# Nanobody substitutions against a Planctomycetota stress responsive protein

The target was a stress responsive protein from Planctomycetota: MSEKSVAHMVFFTLKEPSAVAIEKLVNSCQQHLTDHAGVTHFSVGPRGEEFTRPVNNQTYHAGLHVVFENKQAHDEYQVHPRHLAFIEENKASWEKVEIFDSYV

The starting nanobody, numbered sequentially along its chain: QVQLVESGGGLVQAGGSLRLSCAASGFTVSDYSIAWYRQAPGKEREWVAAIFSGDGSTKYADSVKGRFTISRDNAKNTVYLQMNSLKPEDTAVYYCYVLEFGFYWGQGTQVTVSA

The two are predicted to dock like this:
Amino acid sequence: MSEKSVAHMVFFTLKEPSAVAIEKLVNSCQQHLTDHAGVTHFSVGPRGEEFTRPVNNQTYHAGLHVVFENKQAHDEYQVHPRHLAFIEENKASWEKVEIFDSYV
Amino acid sequence: QVQLVESGGGLVQAGGSLRLSCAASGFTVSDYSIAWYRQAPGKEREWVAAIFSGDGSTKYADSVKGRFTISRDNAKNTVYLQMNSLKPEDTAVYYCYVLEFGFYWGQGTQVTVSA
């Protein structure tokens, strides 16, 4: 039975957003969240400021986009020690984190 | 007011058993994925076991497979870690956490396995 991929999309809103703070978060994502097993896509970056249509959400500061080959890969990522390290390093800076998980 | 309270640790001889409890309040444990981590002196925290939301599937670190069992009692809103055939290398402070809120560490519960 083929398993569906999981698109894991995470949008961070920082308490004190600055270019330096956003860069620090993006670098922390790259340091801790790359090279996990079963990841078929990884990207992270600041919100694109030029996308200002009313339907664009303009309240977040950085987006993380990870696609896992299946739910098992997603679940292993969630418990991985590098994922824990990422959260501990950054959670004090978060005003809000919004997560959208979709089967693809 | 999310809280996780670990209990059930203690001193036990190698080959013995302990059952750890993680009592949750402020949320329903079956709605969330819950994991156990442990930290031995001078080492980083390591994942031990997880029980996932929805179907209740479980996963274990290789070092504990066949010896430890994670389970959930929804009526008591509690997750358990049954630890059998304990070894000195299982000595650590054990913590539970909820994967979807960021990590909440209580004070943990100490497990000490003597040779």

All structures and effects on binding below were predicted by a model, not measured.

## Leucine 99 to glutamine, glycine 102 to valine, phenylalanine 103 to tyrosine

These substitutions lay in the nanobody's CDR3 loop. The model could not place the starting design reliably on the target, so the old residues had no known partners. Computed binding went down, and the variant's placement was also uncertain.

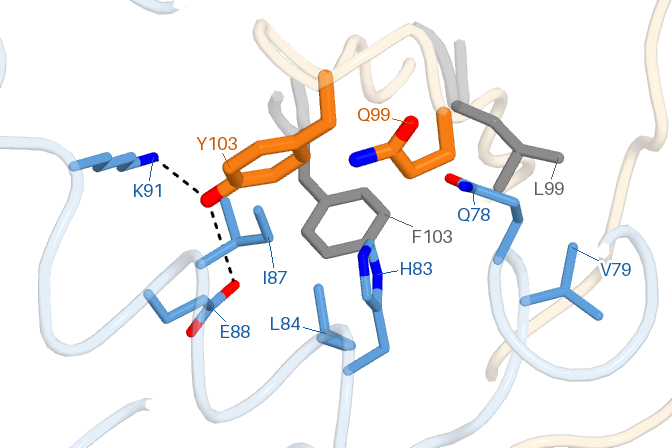
Leucine 99 to glutamine and phenylalanine 103 to tyrosine near target Gln78, Val79 and Leu84, with old side chains gray, new ones orange and target residues blue. Each close-up shows one of several predicted models, with close polar atoms joined by dashes; the description keeps to bonds found in a majority of the models.

## Tyrosine 97 to aspartate, leucine 99 to methionine, glycine 102 to aspartate

This variant put two negative charges and a flexible hydrophobic side chain into CDR3. It scored below the parent, the best design so far, and gave no dependable contacts to explain why.

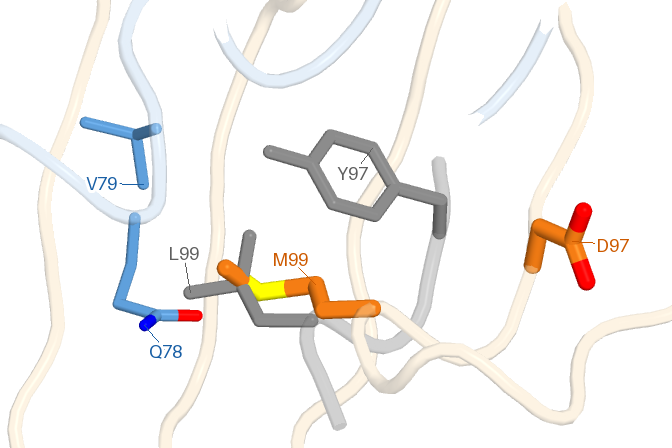
Tyrosine 97 to aspartate and leucine 99 to methionine near target Gln78 and Val79.

## Alanine 50 to phenylalanine

A methyl group in CDR2, with no established partner, became an aromatic side chain. The substitution was predicted to be damaging, and the binding mode stayed unresolved.

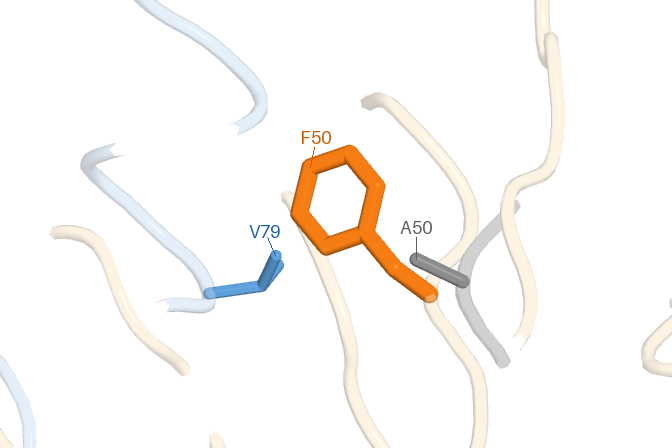
Alanine 50 to phenylalanine near target Val79.

## Phenylalanine 52 to tyrosine, tyrosine 97 to tryptophan, phenylalanine 103 to tryptophan

Three aromatic residues were enlarged, one in CDR2 and two in CDR3. The variant was less likely to bind, by the model, and the extra ring surface yielded no defined interface.

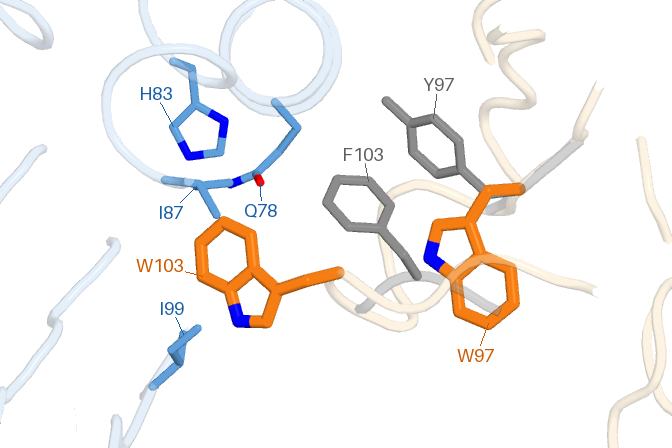
Tyrosine 97 and phenylalanine 103 to tryptophan near target Gln78, His83 and Ile87.

## Leucine 99 to phenylalanine, phenylalanine 101 to asparagine, phenylalanine 103 to aspartate

CDR3 gained one ring and traded two others for small polar groups. This was expected to reduce affinity, though no trustworthy structure emerged to show why.

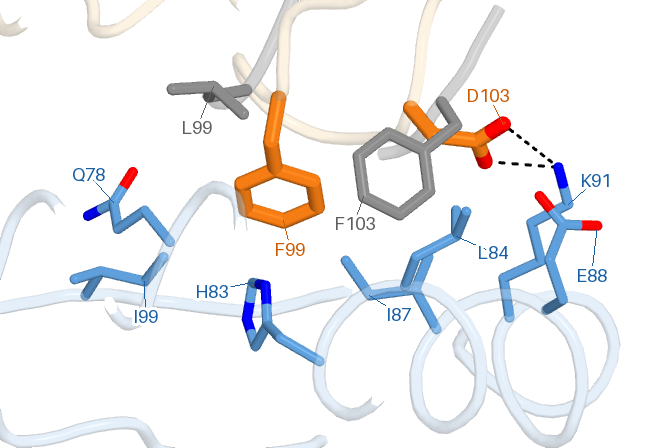
Leucine 99 to phenylalanine and phenylalanine 103 to aspartate near target Gln78, Leu84 and Ile87.

## Phenylalanine 52 to arginine, lysine 59 to leucine

In CDR2, a positive charge and a hydrophobic side chain effectively swapped sites. Computed binding fell, with the nanobody's position still in doubt.

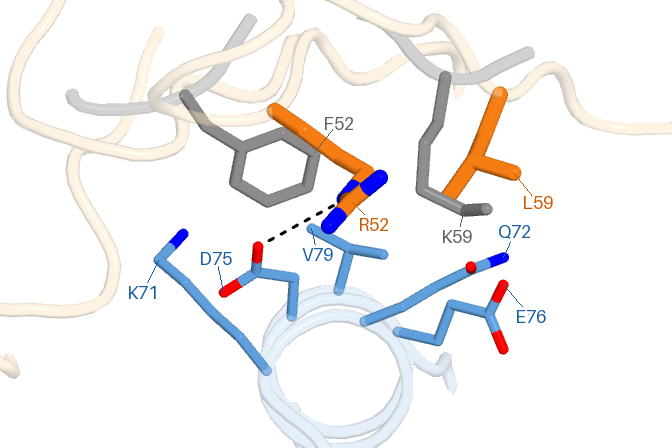
Phenylalanine 52 to arginine and lysine 59 to leucine near target Asp75, Glu76 and Val79.

## Leucine 99 to tyrosine

A branched CDR3 side chain of unknown role gave way to a larger ring bearing a hydroxyl. The variant scored below the parent and could not be placed reliably.

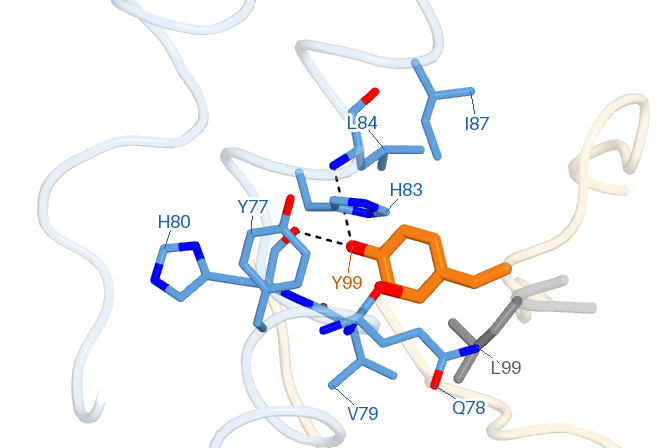
Leucine 99 to tyrosine near target Gln78, Val79 and His83.

## Phenylalanine 52 to histidine, tyrosine 97 to lysine, phenylalanine 103 to tyrosine

Three aromatic positions in CDR2 and CDR3 became more polar. The combination was predicted to be damaging, again without interpretable contacts.

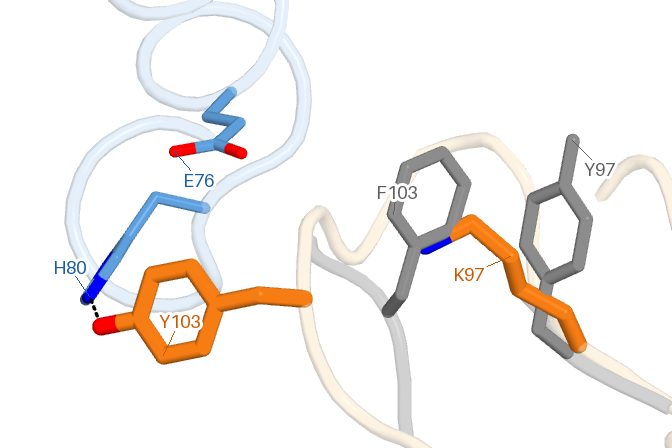
Tyrosine 97 to lysine and phenylalanine 103 to tyrosine, shown with target Glu76 and His80.

## Phenylalanine 52 to tyrosine

One hydroxyl was added to a CDR2 ring that had no assigned partner. Computed binding went down for no visible reason, and the starting design remained the parent.

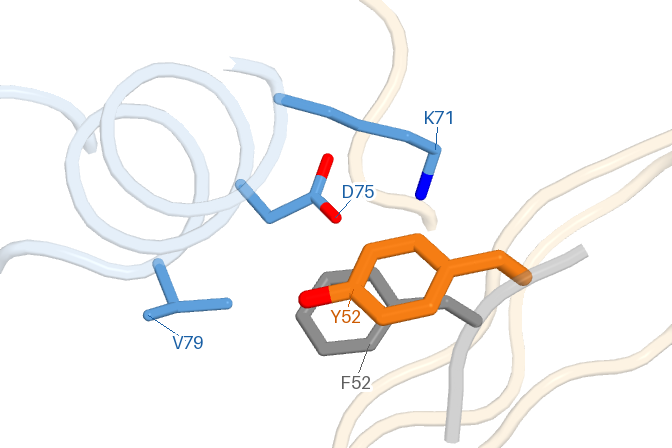
Phenylalanine 52 to tyrosine near target Lys71, Asp75 and Val79.

## Glycine 54 to threonine, phenylalanine 101 to tyrosine

CDR2 and CDR3 each gained a hydroxyl, at positions with no known contacts. The variant scored above the parent and replaced it.

The model now settled on a binding mode. Thr54 hydrogen-bonded to target Lys71 and rested against it. Tyr101 lay against target Val10, Ile87, Trp94, Val97 and Ile99, a hydrophobic patch formed largely by strand residues and well suited to a ring. The two loops may thus have gained separate anchors, although neither substitution was tested alone.

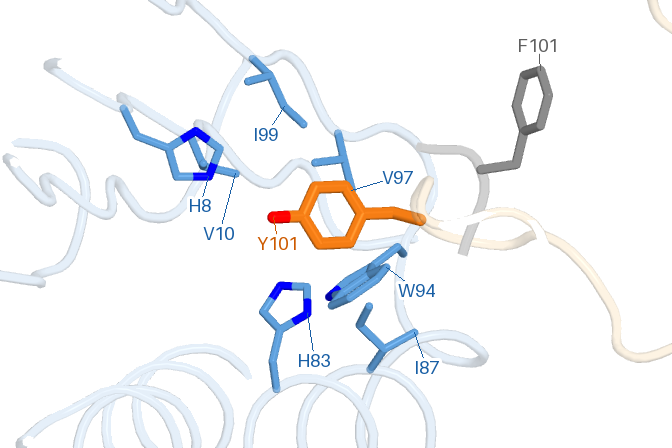
Phenylalanine 101 to tyrosine near target His8, Val10, Trp94 and Ile99.

## Serine 33 to asparagine, aspartate 55 to glycine, leucine 99 to glycine

Ser33 in CDR1 had no consistent partner, Asp55 in CDR2 formed a salt bridge with target Lys71, and Leu99 in CDR3 grazed target Gln78 and Val79. The substitutions were predicted to be advantageous, and all three were carried forward.

Asn33 hydrogen-bonded to target Asp75 and Gln78, as its amide can both donate and accept. Gly55 gave up the salt bridge, and Gly99 remained in only faint contact. The nanobody shifted: its Ala35 met target Val79, Tyr37 met target Pro81, and Arg45 formed a salt bridge with target Glu88. Its Trp47 left target Val79, and Trp105 lost a hydrogen bond to target Glu88. Removing the leucine perhaps made room for this arrangement, but the contributions could not be separated.

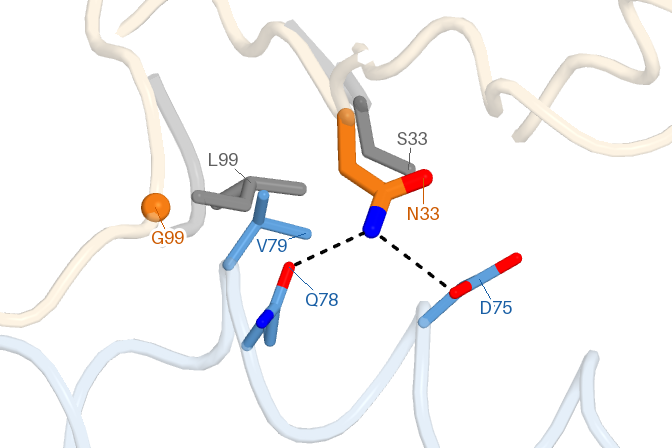
Serine 33 to asparagine and leucine 99 to glycine near target Asp75, Gln78 and Val79.

## Alanine 35 to tyrosine, tyrosine 101 to histidine

Ala35 in CDR1 touched target Val79. Tyr101 in the parent hydrogen-bonded to target His8 and covered the hydrophobic patch, including target Phe12 and Phe86. Computed binding dropped sharply, so the parent was kept.

Tyr35 still touched target Val79, but His101 held no lasting contact. The nanobody moved, and its Asn33 lost both target partners. New contacts from binder Trp47, Phe103 and Trp105 evidently did not compensate. Histidine may have been too small and polar for the patch, or Tyr35 may have pushed the nanobody aside.

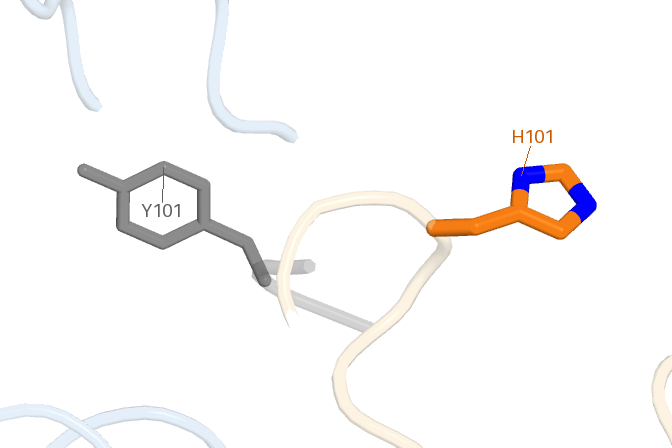
Tyrosine 101 to histidine, with no target residue close enough to be drawn.

## Asparagine 33 to phenylalanine, isoleucine 34 to arginine, phenylalanine 52 to lysine

Asn33 bonded to target Asp75 and Gln78, neighboring Ile34 brushed target Val79, and Phe52 lay across target Asp75, Glu76 and Val79. The variant scored far below the parent and lost its defined placement.

Phenylalanine could not supply the amide's hydrogen bonds. Position 34 also usually points into a nanobody's core, where arginine would fit poorly. Either change, or the loss of the ring at 52, could have contributed.

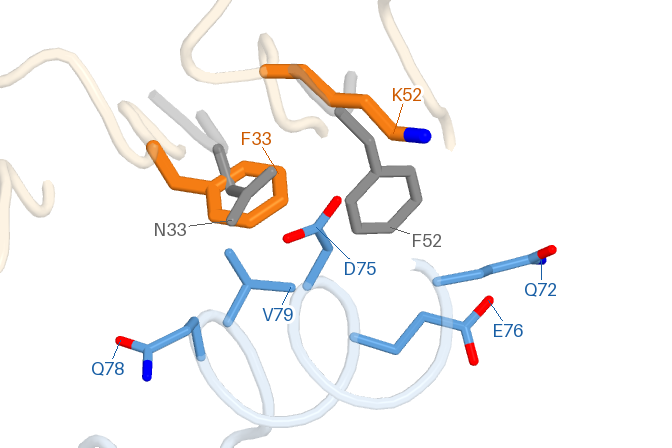
Asparagine 33 to phenylalanine and phenylalanine 52 to lysine near target Asp75, Glu76 and Gln78.

## Phenylalanine 52 to tyrosine, in the current parent

The CDR2 ring, resting on target Asp75, Glu76 and Val79, again received a hydroxyl. This was expected to enhance affinity, and the variant became the parent.

Tyr52 lay against target Gln72, Asp75 and Glu76, a wholly polar stretch of helix. Binder Ser53 gained a hydrogen bond to target Asp75, while Tyr97 reached target Val79 and Tyr101 reached target His83. Tyr52 showed no hydrogen bond of its own, so the benefit may have come from a subtly better fit. The same substitution had scored below the starting design, suggesting that its value depended on the binding mode established since.

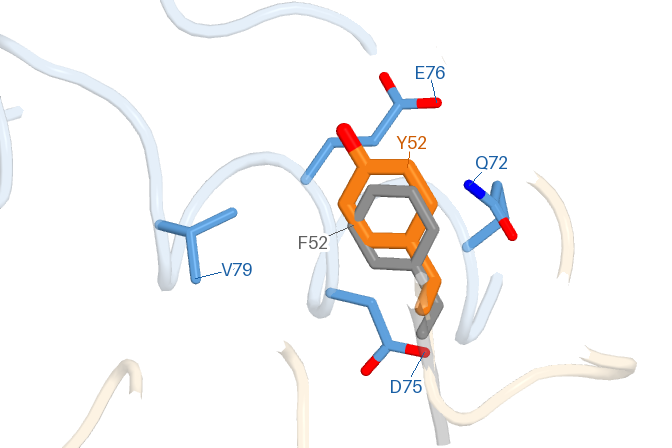
Phenylalanine 52 to tyrosine near target Gln72, Asp75, Glu76 and Val79.

## Alanine 50 to valine, serine 57 to glycine

In CDR2, Ala50 lightly touched target Val79, and Ser57 hydrogen-bonded to target Gln72. The variant was much less likely to bind, by the model, which could no longer position it with confidence.

Glycine removed the bonding hydroxyl and may have loosened the loop. Valine may have crowded a tight spot, consistent with the earlier result for phenylalanine at 50.

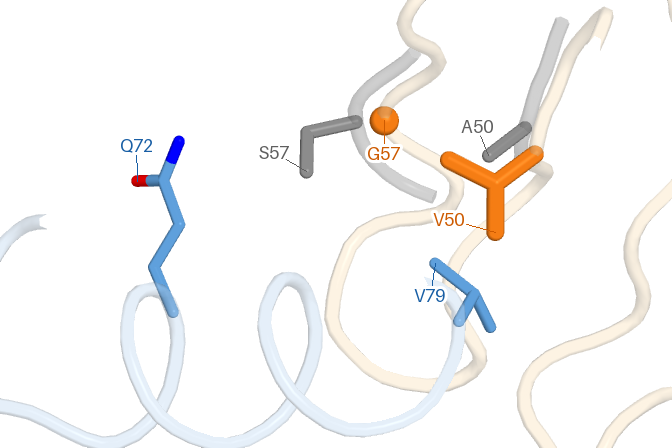
Alanine 50 to valine and serine 57 to glycine near target Gln72 and Val79.

## Asparagine 33 to serine, tyrosine 97 to phenylalanine

Asn33 bridged target Asp75 and Gln78, while Tyr97 in CDR3 rested on target Val79 and Leu84. Computed binding went down, and neither substitution was kept.

Phe97 preserved both hydrophobic contacts. Ser33 bonded to the backbone of target Asp75 and touched target Val79, but lost target Gln78. Binder Tyr101 also lost its hydrogen bond to target His8 and its contact with target His83. The shorter side chain at 33 was a plausible cause, though the missing hydroxyl at 97 could not be excluded.

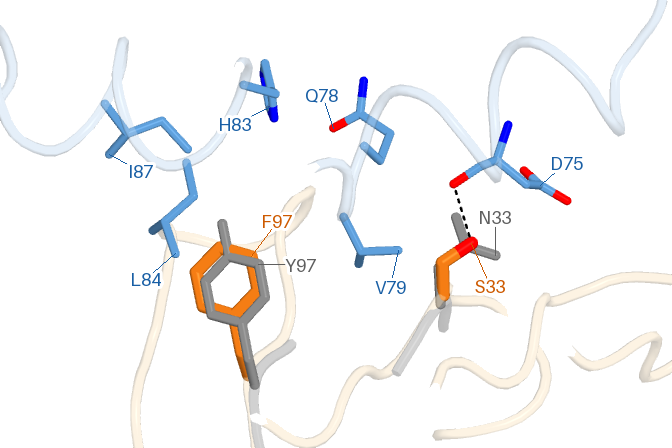
Asparagine 33 to serine and tyrosine 97 to phenylalanine near target Asp75, Gln78, Val79 and Leu84.

## Alanine 35 to phenylalanine, phenylalanine 103 to histidine

Ala35 sat against target Val79, and Phe103 in CDR3 covered target Leu84, Ile87, Glu88 and Lys91. The pair was predicted to be severely damaging and left no reliable binding mode.

Both variants with a ring at 35 fared badly, hinting at limited space. However, both also put histidine in place of a more hydrophobic CDR3 ring, an equally plausible cause.

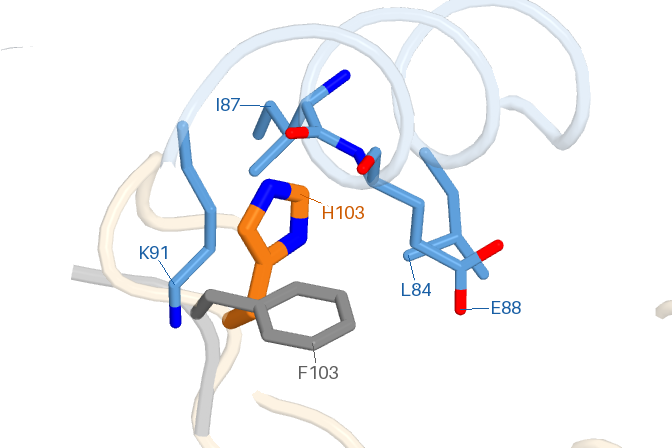
Phenylalanine 103 to histidine near target Leu84, Ile87, Glu88 and Lys91.

## Tyrosine 52 to phenylalanine, tyrosine 97 to glutamate, glycine 99 to leucine

Tyr52 lay on target Gln72, Asp75 and Glu76, and Tyr97 on target Val79 and Leu84. The backbone of Gly99 hydrogen-bonded to target Gln78. Computed binding fell steeply, and the placement became uncertain.

Phe52 and Leu99 had coexisted in an earlier design with a defined interface, which cast suspicion on Glu97, a charge facing hydrophobic residues. The two reversions may have added to the loss.

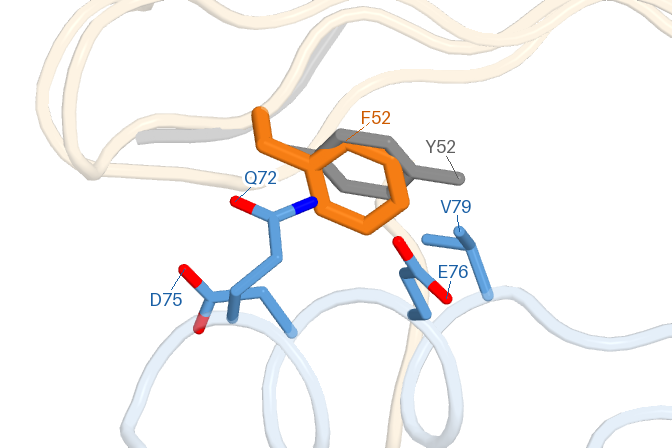
Tyrosine 52 to phenylalanine near target Gln72, Asp75, Glu76 and Val79.

## The best design and what the target wants

The best design carried serine 33 to asparagine, phenylalanine 52 to tyrosine, glycine 54 to threonine, aspartate 55 to glycine, leucine 99 to glycine and phenylalanine 101 to tyrosine. It scored far above the start, with a moderately confident predicted interface.

Its sequence was: QVQLVESGGGLVQAGGSLRLSCAASGFTVSDYNIAWYRQAPGKEREWVAAIYSTGGSTKYADSVKGRFTISRDNAKNTVYLQMNSLKPEDTAVYYCYVGEYGFYWGQGTQVTVSA

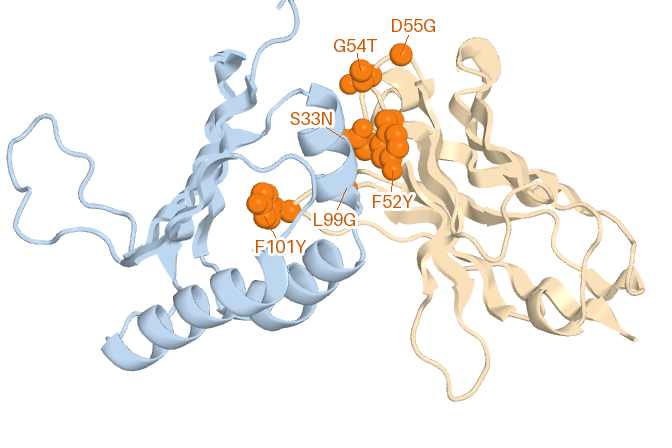
The final complex, with the target pale blue, the nanobody pale orange and side chains differing from the start as orange spheres.

Along the target's polar helical face, the predictions favored hydrogen-bonding side chains. Binder Asn33 engaged target Asp75 and Gln78, Ser53 and Thr54 engaged target Lys71 and Asp75, and Ser57 engaged target Gln72, with Tyr52 lying alongside. Salt bridges joined binder Lys59 to target Glu76 and binder Arg45 to target Glu88.

On the hydrophobic surfaces, the predictions favored aromatic rings. Binder Tyr101 covered the strand patch and bonded to target His8, Tyr97 covered target Val79 and Leu84, and Phe103 covered target Leu84 and Ile87. Framework Tyr37, Trp47 and Trp105 added packing around target Pro81 and Leu84.

The predictions also favored small residues at binder positions 35, 50 and 99, near target Gln78 and Val79. They argued against bulk there, charge at 97, histidine at 101 or 103, and losing the hydrogen bonds at 33 or 57. Most of these preferences were inferred from combined substitutions, so they applied more firmly to the combinations than to any single position.